# Shaping an antibody Fv against a helix-turn-helix protein

The target is a helix-turn-helix type 11 domain-containing protein from Prevotellaceae.

Target sequence: MELRNEIHRLNSLHRLIKMCNTGSPDELAHKLHISKRHLYNVLDDLRALGAKIDYSRSDYTFYYTNSFELHLVLII

Starting Fv, numbered sequentially along each chain: VH: EVQLVQSGAEVKKPGESLKISCKGSGYTNNAGYFGWVRQMPGKGLEWMGIIPLVNSDTRYSPSFQGQVTISADKSISTAYLQWSSLKASDTAMYYCARPSKDFVAYAFWGQGTLVTVSS VL: DIQMTQSPSSLSASVGDRVTITCRASQSIIDDLNWYQQKPGKAPKLLIYAADNLQSGVPSRFSGSGSGTDFTLTISSLQPEDFATYYCQQDYAWPYTFGQGTKVEVK

Co-folded model of the target and the binder:
Amino acid sequence: MELRNEIHRLNSLHRLIKMCNTGSPDELAHKLHISKRHLYNVLDDLRALGAKIDYSRSDYTFYYTNSFELHLVLII
Amino acid sequence: EVQLVQSGAEVKKPGESLKISCKGSGYTNNAGYFGWVRQMPGKGLEWMGIIPLVNSDTRYSPSFQGQVTISADKSISTAYLQWSSLKASDTAMYYCARPSKDFVAYAFWGQGTLVTVSS
Amino acid sequence: DIQMTQSPSSLSASVGDRVTITCRASQSIIDDLNWYQQKPGKAPKLLIYAADNLQSGVPSRFSGSGSGTDFTLTISSLQPEDFATYYCQQDYAWPYTFGQGTKVEVK
Repeated sequence: MELRNEIHRLNSLHRLIKMCNTGSPDELAHKLHISKRHLYNVLDDLRALGAKIDYSRSDYTFYYTNSFELHLVLII
Repeated sequence: EVQLVQSGAEVKKPGESLKISCKGSGYTNNAGYFGWVRQMPGKGLEWMGIIPLVNSDTRYSPSFQGQVTISADKSISTAYLQWSSLKASDTAMYYCARPSKDFVAYAFWGQGTLVTVSS
Repeated sequence: DIQMTQSPSSLSASVGDRVTITCRASQSIIDDLNWYQQKPGKAPKLLIYAADNLQSGVPSRFSGSGSGTDFTLTISSLQPEDFATYYCQQDYAWPYTFGQGTKVEVK
């Protein structure tokens, strides 16, 4: 299901940012199997949920600058 | 090749201070974090905390908050675990660990530092 | 905190056996579950990350499955070098937590 795939992608992105382990934008898009355009859209979705996200050129990682936690719940 | 080399075994008395180290090498950049894991003799693994190198925003397990200090020196790719006053119950093997650049699970582990605290 | 409960705590098996170890999380962790192997006197070794991804260099007889709260590590045909203690660990939320371990022993 497309929604389930998006939930797993969002969770994966969140984990990588939280752990300061994303790589460059090109590397991150590759890891997630999406375009850079799609990556920036998902980053904007996280920002809309309250995340503050910066990028470190020297450390090759996106990272949170606020206390942000994403808890995805599947209710069936 | 990624390697984590920890400082040598320590024999200490209760009340003494201690700082042990974990030096990483073989990374192509400075991204990532160090985690520390305790294993008491004959027991399982316990997550102690993590320090991201980008911002040193250290996070502790509640069991270790206030009991140890995790720090890092990014310039030499080294993380530290420090006690101000050791207790006999701190006797354990201490591992440092890091992820690969591709995921967040602990792909690389140091060899361990045995800390023995006895009177 | 998310508690991770492994089952069984220990088991006895023979070379060639199919071995199954389970890990249950106290709340949903989606697929943020890792498996480690540890032999006496050695550091843990990553086997499986994100529930079902085999780490590079790990034999294909190891596999992981599950999502949500219930996860399984399977060894399809146990080899002599597989006698060890196995730990699950969640990296979904801080604090990260390990299961208590499952010791796989020679029958």

All structures and changes in binding described here are predicted, not measured.

## Design 1

The variant with leucine in place of VH Ala31, histidine in place of VH Val54 and lysine in place of VH Asp102 is predicted to lower affinity. Val54, in CDR-H2, rests against target Cys20, Asp59, Thr61 and Tyr63, while the other two only graze the target. The variant cannot be placed reliably, so its contacts offer no explanation.

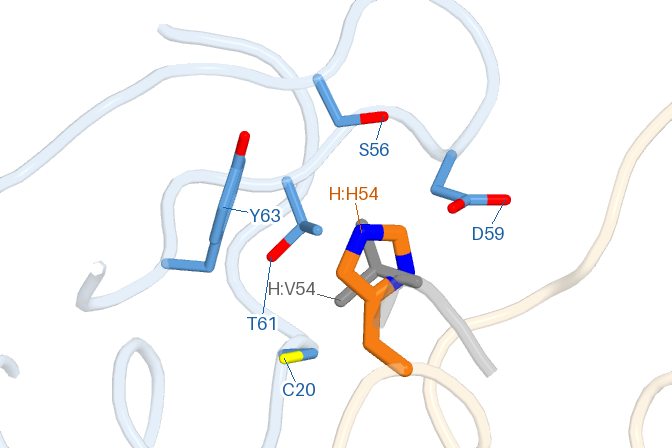
Histidine (orange) in place of VH Val54 (gray), with target Cys20, Asp59, Thr61 and Tyr63 in blue. In every panel, a dashed line is a polar contact in that particular model; the text goes by what most predictions agree on, which may be fewer bonds.

## Design 2

Relative to the parent sequence, valine in place of VL Ala93 and phenylalanine in place of VL Tyr96 strengthen the modelled interaction. In CDR-L3, valine packs against target His71, which alanine only brushed, and phenylalanine keeps the contact with target Met19 without a hydroxyl. Better nonpolar packing may explain the gain. Both swaps enter the parent sequence.

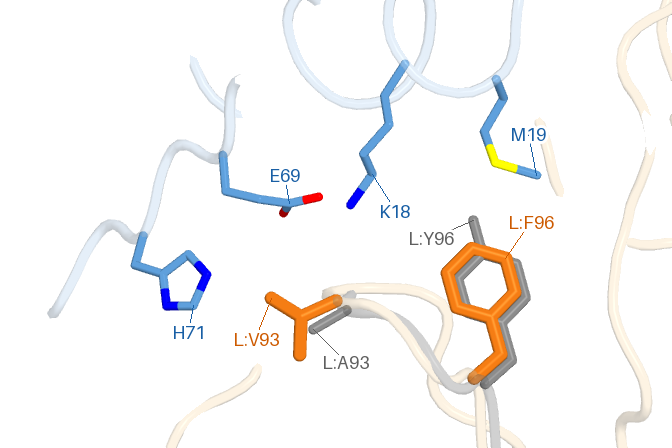
Valine in place of VL Ala93 and phenylalanine in place of VL Tyr96, with target Met19 and His71.

## Design 3

As far as predicted binding goes, proline in place of VH Val104 is highly detrimental. This CDR-H3 valine lies against Arg15, Leu16 and Met19 on a target helix. The variant has no dependable pose, but proline restricts the backbone and removes its amide hydrogen, so it may distort the loop.

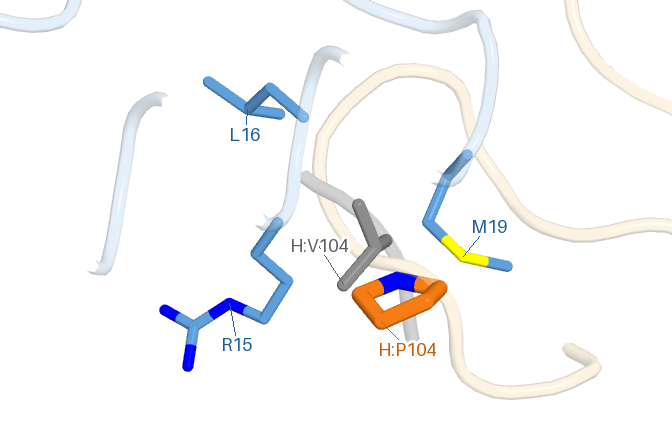
Proline in place of VH Val104, with target Arg15, Leu16 and Met19.

## Design 4

By the model's reckoning, isoleucine in place of each of VH Gly32, VH Tyr33 and VL Tyr92 gives about as good a binder as the parent sequence. VH Ile32 makes no lasting contact, and VH Ile33 still packs on target Met19. VL Ile92 keeps a backbone hydrogen bond to target Lys18 but loses tyrosine's bond to the target Leu72 backbone. Neither tyrosine seems indispensable, though the swaps are not kept.

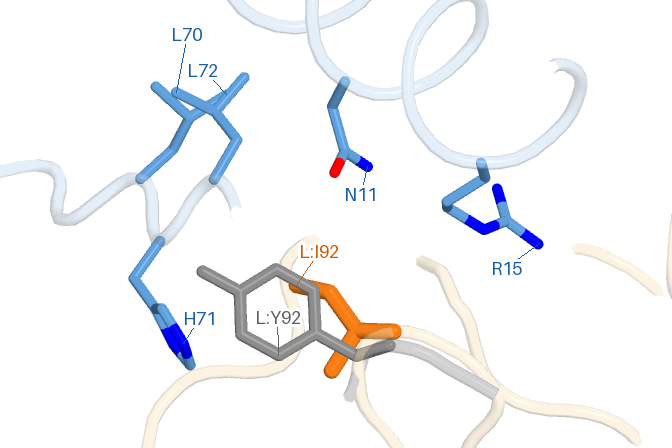
Isoleucine in place of VL Tyr92, with target Asn11, His71 and Leu72.

## Design 5

Alanine in place of VL Ile30, valine in place of VL Ala50 and histidine in place of VL Phe96 are evaluated together, and the prediction is strongly unfavorable. In the parent sequence, Ile30 covers target His8, Asn11 and Leu72, Phe96 meets target Met19, and Ala50 skims target Arg15. The new pose is uncertain, but shrinking one hydrophobic contact and making another polar could both be costly.

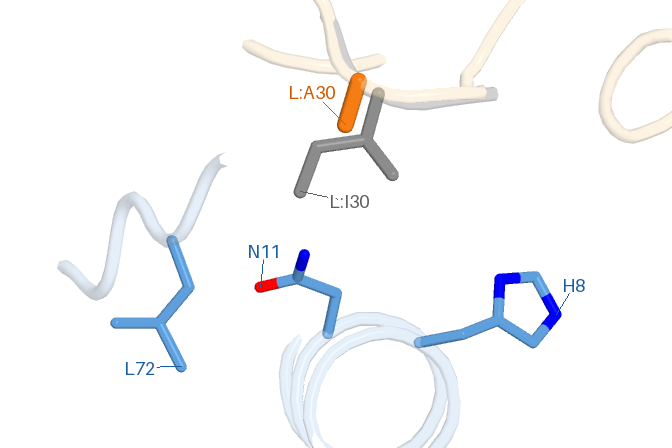
Alanine in place of VL Ile30, with target His8, Asn11 and Leu72.

## Design 6

The variant with threonine in place of VH Ile50 and valine in place of VL Tyr92 is predicted to reduce affinity. Threonine still touches target Met19, while valine gives up the bond to target Leu72 and packs on target His71. Design 4 tolerates losing that bond, so suspicion falls on the smaller, more polar threonine, although neither swap is tested alone.

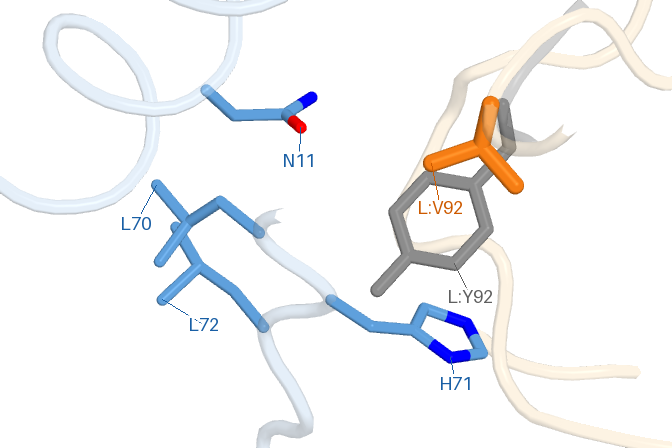
Valine in place of VL Tyr92, with target His71 and Leu72.

## Design 7

Compared with the parent sequence, glutamate in place of VH Asp102, histidine in place of VH Phe103 and glutamine in place of VL Ala50 make the computed interaction stronger. Glutamate remains marginal near target Lys31, and histidine preserves the backbone hydrogen bond to target Asn21. Glutamine reaches from CDR-L2 to hydrogen-bond with target Ser12, which alanine cannot do. That bond is a plausible contributor, but the credit belongs to the group, and all three carry forward.

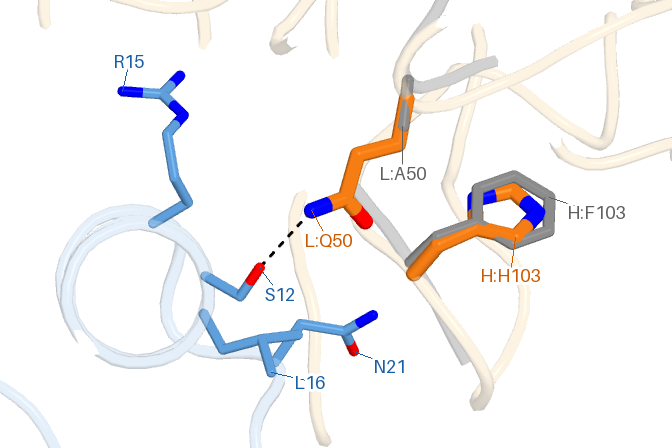
Histidine in place of VH Phe103 and glutamine in place of VL Ala50, with target Ser12, Arg15 and Asn21.

## Design 8

For modelled binding, serine in place of VH Pro99, leucine in place of VH His103 and phenylalanine in place of VH Val104 are severely detrimental. Serine loosens the packing on target Asn21, while leucine keeps the backbone bond to it. Phenylalanine meets the same helix residues as valine, but the pose shifts, breaking the salt bridge from VH Lys74 to target Asp59 and the hydrogen bond from VL Asp31 to target His8. The ring may be too bulky here.

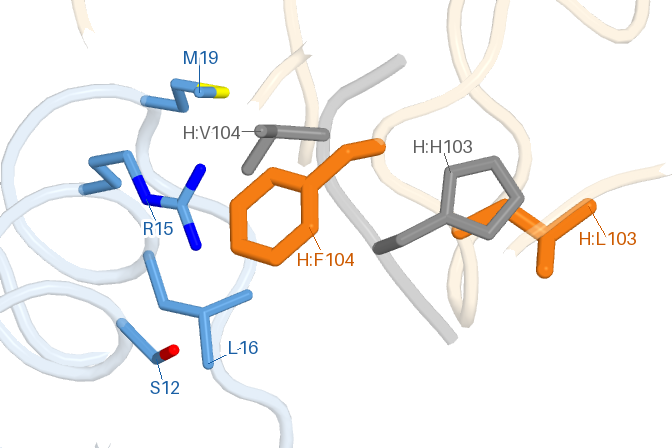
Phenylalanine in place of VH Val104 and leucine in place of VH His103, with target Arg15, Leu16 and Met19.

## Design 9

The model rates asparagine in place of VH Pro52, with isoleucine in place of VH Val54, as a weaker binder than the parent sequence. Both still touch target Cys20, but isoleucine loses target Tyr63. Proline's rigidity and valine's compact shape may suit this patch better.

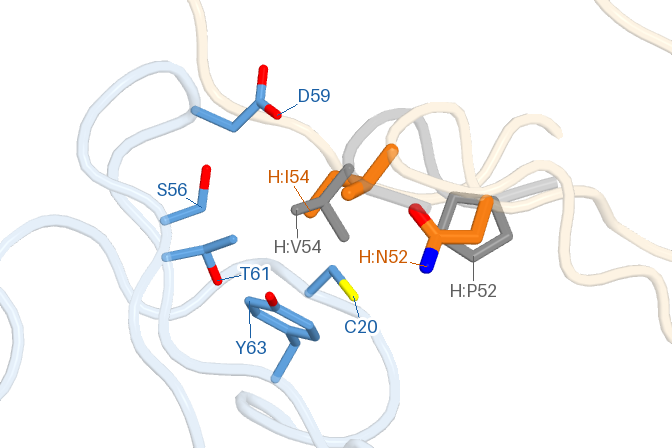
Isoleucine in place of VH Val54 and asparagine in place of VH Pro52, with target Cys20, Asp59, Thr61 and Tyr63.

## Design 10

For valine in place of VH Asn29 and histidine in place of VH Val54, the computed call is strongly unfavorable. VH position 29 loses its faint contact with target Tyr60. Histidine keeps valine's neighbors and even hydrogen-bonds to target Asp59, so the contacts do not explain the drop. Still, every design replacing VH Val54 fares worse, suggesting a tight size preference.

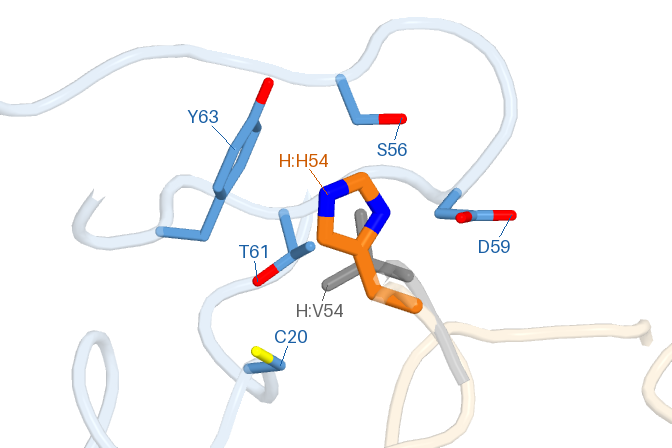
Histidine in place of VH Val54, with target Cys20, Asp59, Thr61 and Tyr63.

## Design 11

The variant with aspartate in place of VH His103 and isoleucine in place of VL Asp32 is predicted to roughly preserve affinity. Isoleucine still packs on target Arg15 but forfeits the salt bridge to it and a hydrogen bond to target Asn11. Meanwhile, VH Asp103 and VL Asp91 form salt bridges with that arginine, possibly compensating. The parent sequence stands.

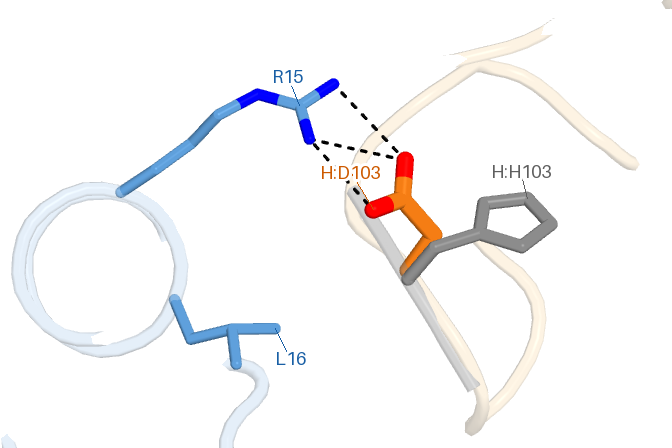
Aspartate in place of VH His103, with target Arg15 and Leu16.

## Design 12

Relative to the parent sequence, glycine in place of VH Asn29 and threonine in place of VH Asn55 leave the predicted interaction neither clearly stronger nor weaker. Both asparagines are peripheral. Glycine brushes target Asp59 and threonine gains packing on target Cys20 and Tyr63, but the VH Lys74 salt bridge disappears. Gains and losses may cancel, and neither swap is retained.

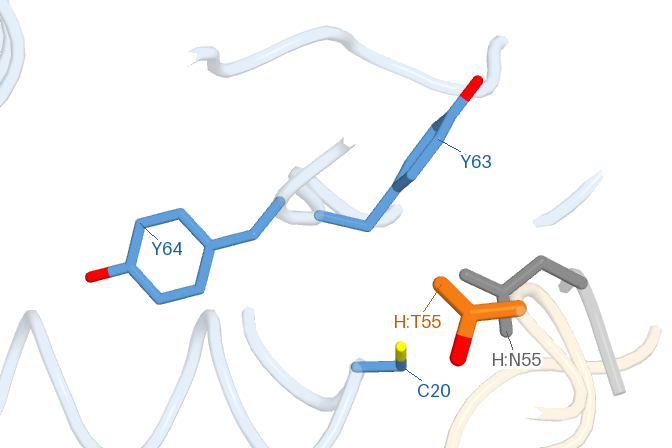
Threonine in place of VH Asn55, with target Cys20, Tyr63 and Tyr64.

## Design 13

As far as computed binding goes, methionine in place of VH Tyr106 is beneficial. Neither CDR-H3 side chain holds a contact with the target, so the effect is presumably indirect. VL Asp91 gains a salt bridge to target Arg15, but it also does so in designs 9 to 11, which bring no improvement. The contacts leave the gain unexplained. Methionine joins the parent sequence.

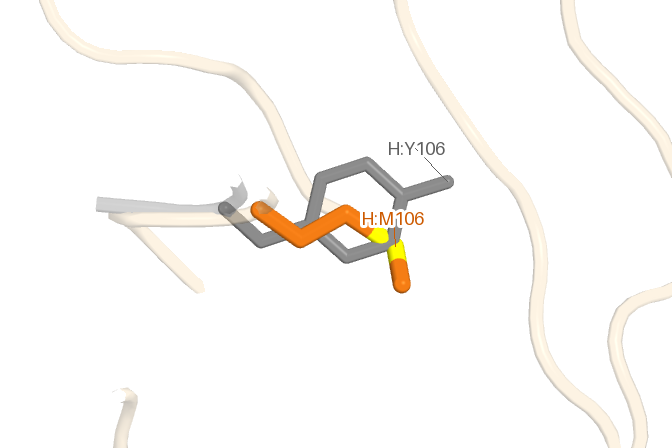
Methionine in place of VH Tyr106, with no target residue close enough to show.

## Design 14

By the model's reckoning, methionine in place of VH Tyr33, glycine in place of VH Pro99 and glutamate in place of VL Asp32 give a much weaker binder. Methionine keeps the packing on target Met19, but glycine lets go of target Asn21 and may loosen CDR-H3. Glutamate loses aspartate's salt bridge to target Arg15 and hydrogen bond to target Asn11, suggesting that reach matters as well as charge.

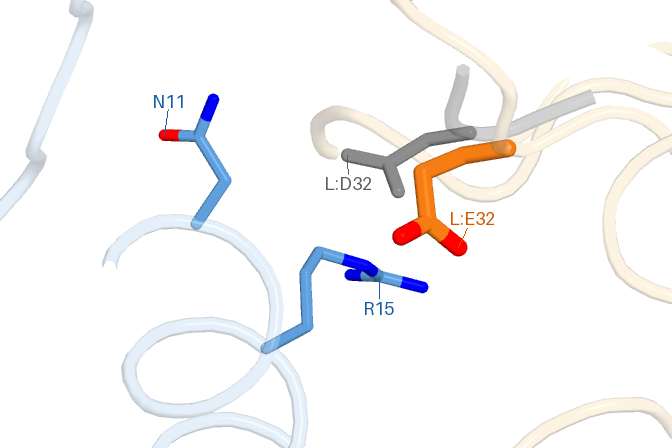
Glutamate in place of VL Asp32, with target Asn11 and Arg15.

## Design 15

Histidine in place of VH Pro99, tyrosine in place of VH His103 and tyrosine in place of VL Asp32 together receive a strongly unfavorable prediction. VH positions 99 and 103 both hydrogen-bond to target Asn21, and VL Tyr32 bonds to target His8 and Ser12. However, its position no longer supplies a salt bridge to target Arg15, and VH Val104 loses target Leu16. The new bonds apparently cannot offset a poorer fit.

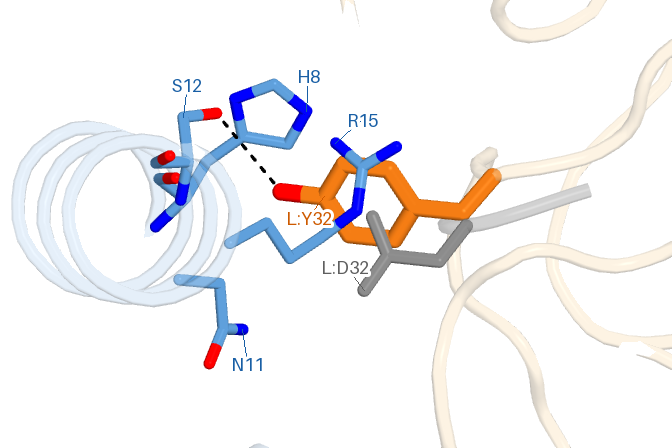
Tyrosine in place of VL Asp32, with target His8, Asn11, Ser12 and Arg15.

## Design 16

The variant with arginine in place of VH Tyr33 and tyrosine in place of VL Asp91 is predicted to lower affinity sharply. Arginine keeps target Met19 and bonds to the target Lys18 backbone, but VH Ile50 loses its Met19 contact. Tyrosine trades a salt bridge with target Arg15 for packing, although VL Asp31 picks up a bridge. Adding positive charge and removing negative charge probably suits this basic helix poorly.

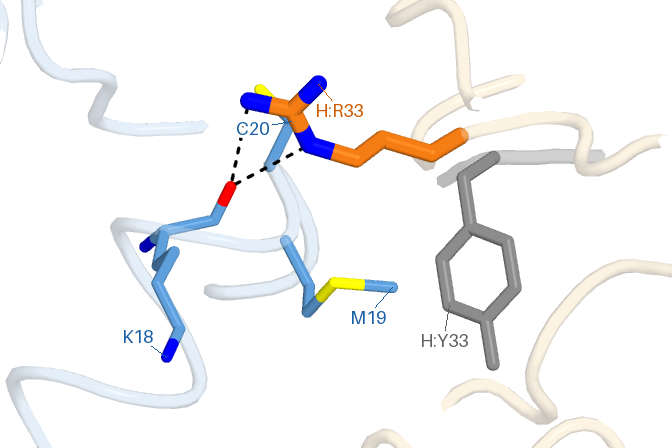
Arginine in place of VH Tyr33, with target Lys18, Met19 and Cys20.

## The resulting Fv

Design 13 is the best overall, with a confidently modelled interface and predicted binding far better than the start. It carries VH Glu102, His103 and Met106, and VL Gln50, Val93 and Phe96.

Final sequence: VH: EVQLVQSGAEVKKPGESLKISCKGSGYTNNAGYFGWVRQMPGKGLEWMGIIPLVNSDTRYSPSFQGQVTISADKSISTAYLQWSSLKASDTAMYYCARPSKEHVAMAFWGQGTLVTVSS VL: DIQMTQSPSSLSASVGDRVTITCRASQSIIDDLNWYQQKPGKAPKLLIYQADNLQSGVPSRFSGSGSGTDFTLTISSLQPEDFATYYCQQDYVWPFTFGQGTKVEVK

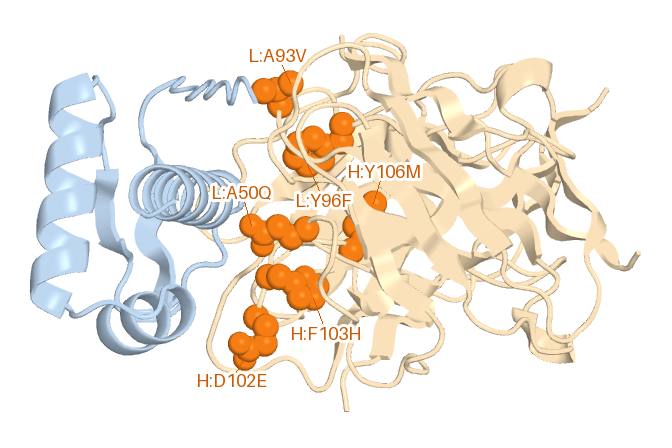
The final complex, with the target pale blue, the binder pale orange and side chains that differ from the start as orange spheres.

## What this target wants

The predictions favor nonpolar packing around target Met19, supplied by VH Tyr33, Ile50 and Val104 and VL Trp94 and Phe96. They favor short acidic side chains near target Arg15, at VL 32 and 91, though an aspartate at VH 103 may stand in for the former. Compact VH Pro52 and Val54 suit target Cys20, and VH Pro99 suits target Asn21. At the edges, VL Ile30 covers target Leu72, VL Val93 meets target His71 and VL Gln50 bonds to target Ser12.

The predictions argue against proline at VH 104 and, less certainly because those swaps come in groups, against larger residues at VH 54 or 104, replacing VH Pro99, making the Met19 contacts more polar, or adding positive charge beside the basic helix. An extra hydrogen bond is no guarantee of better predicted binding.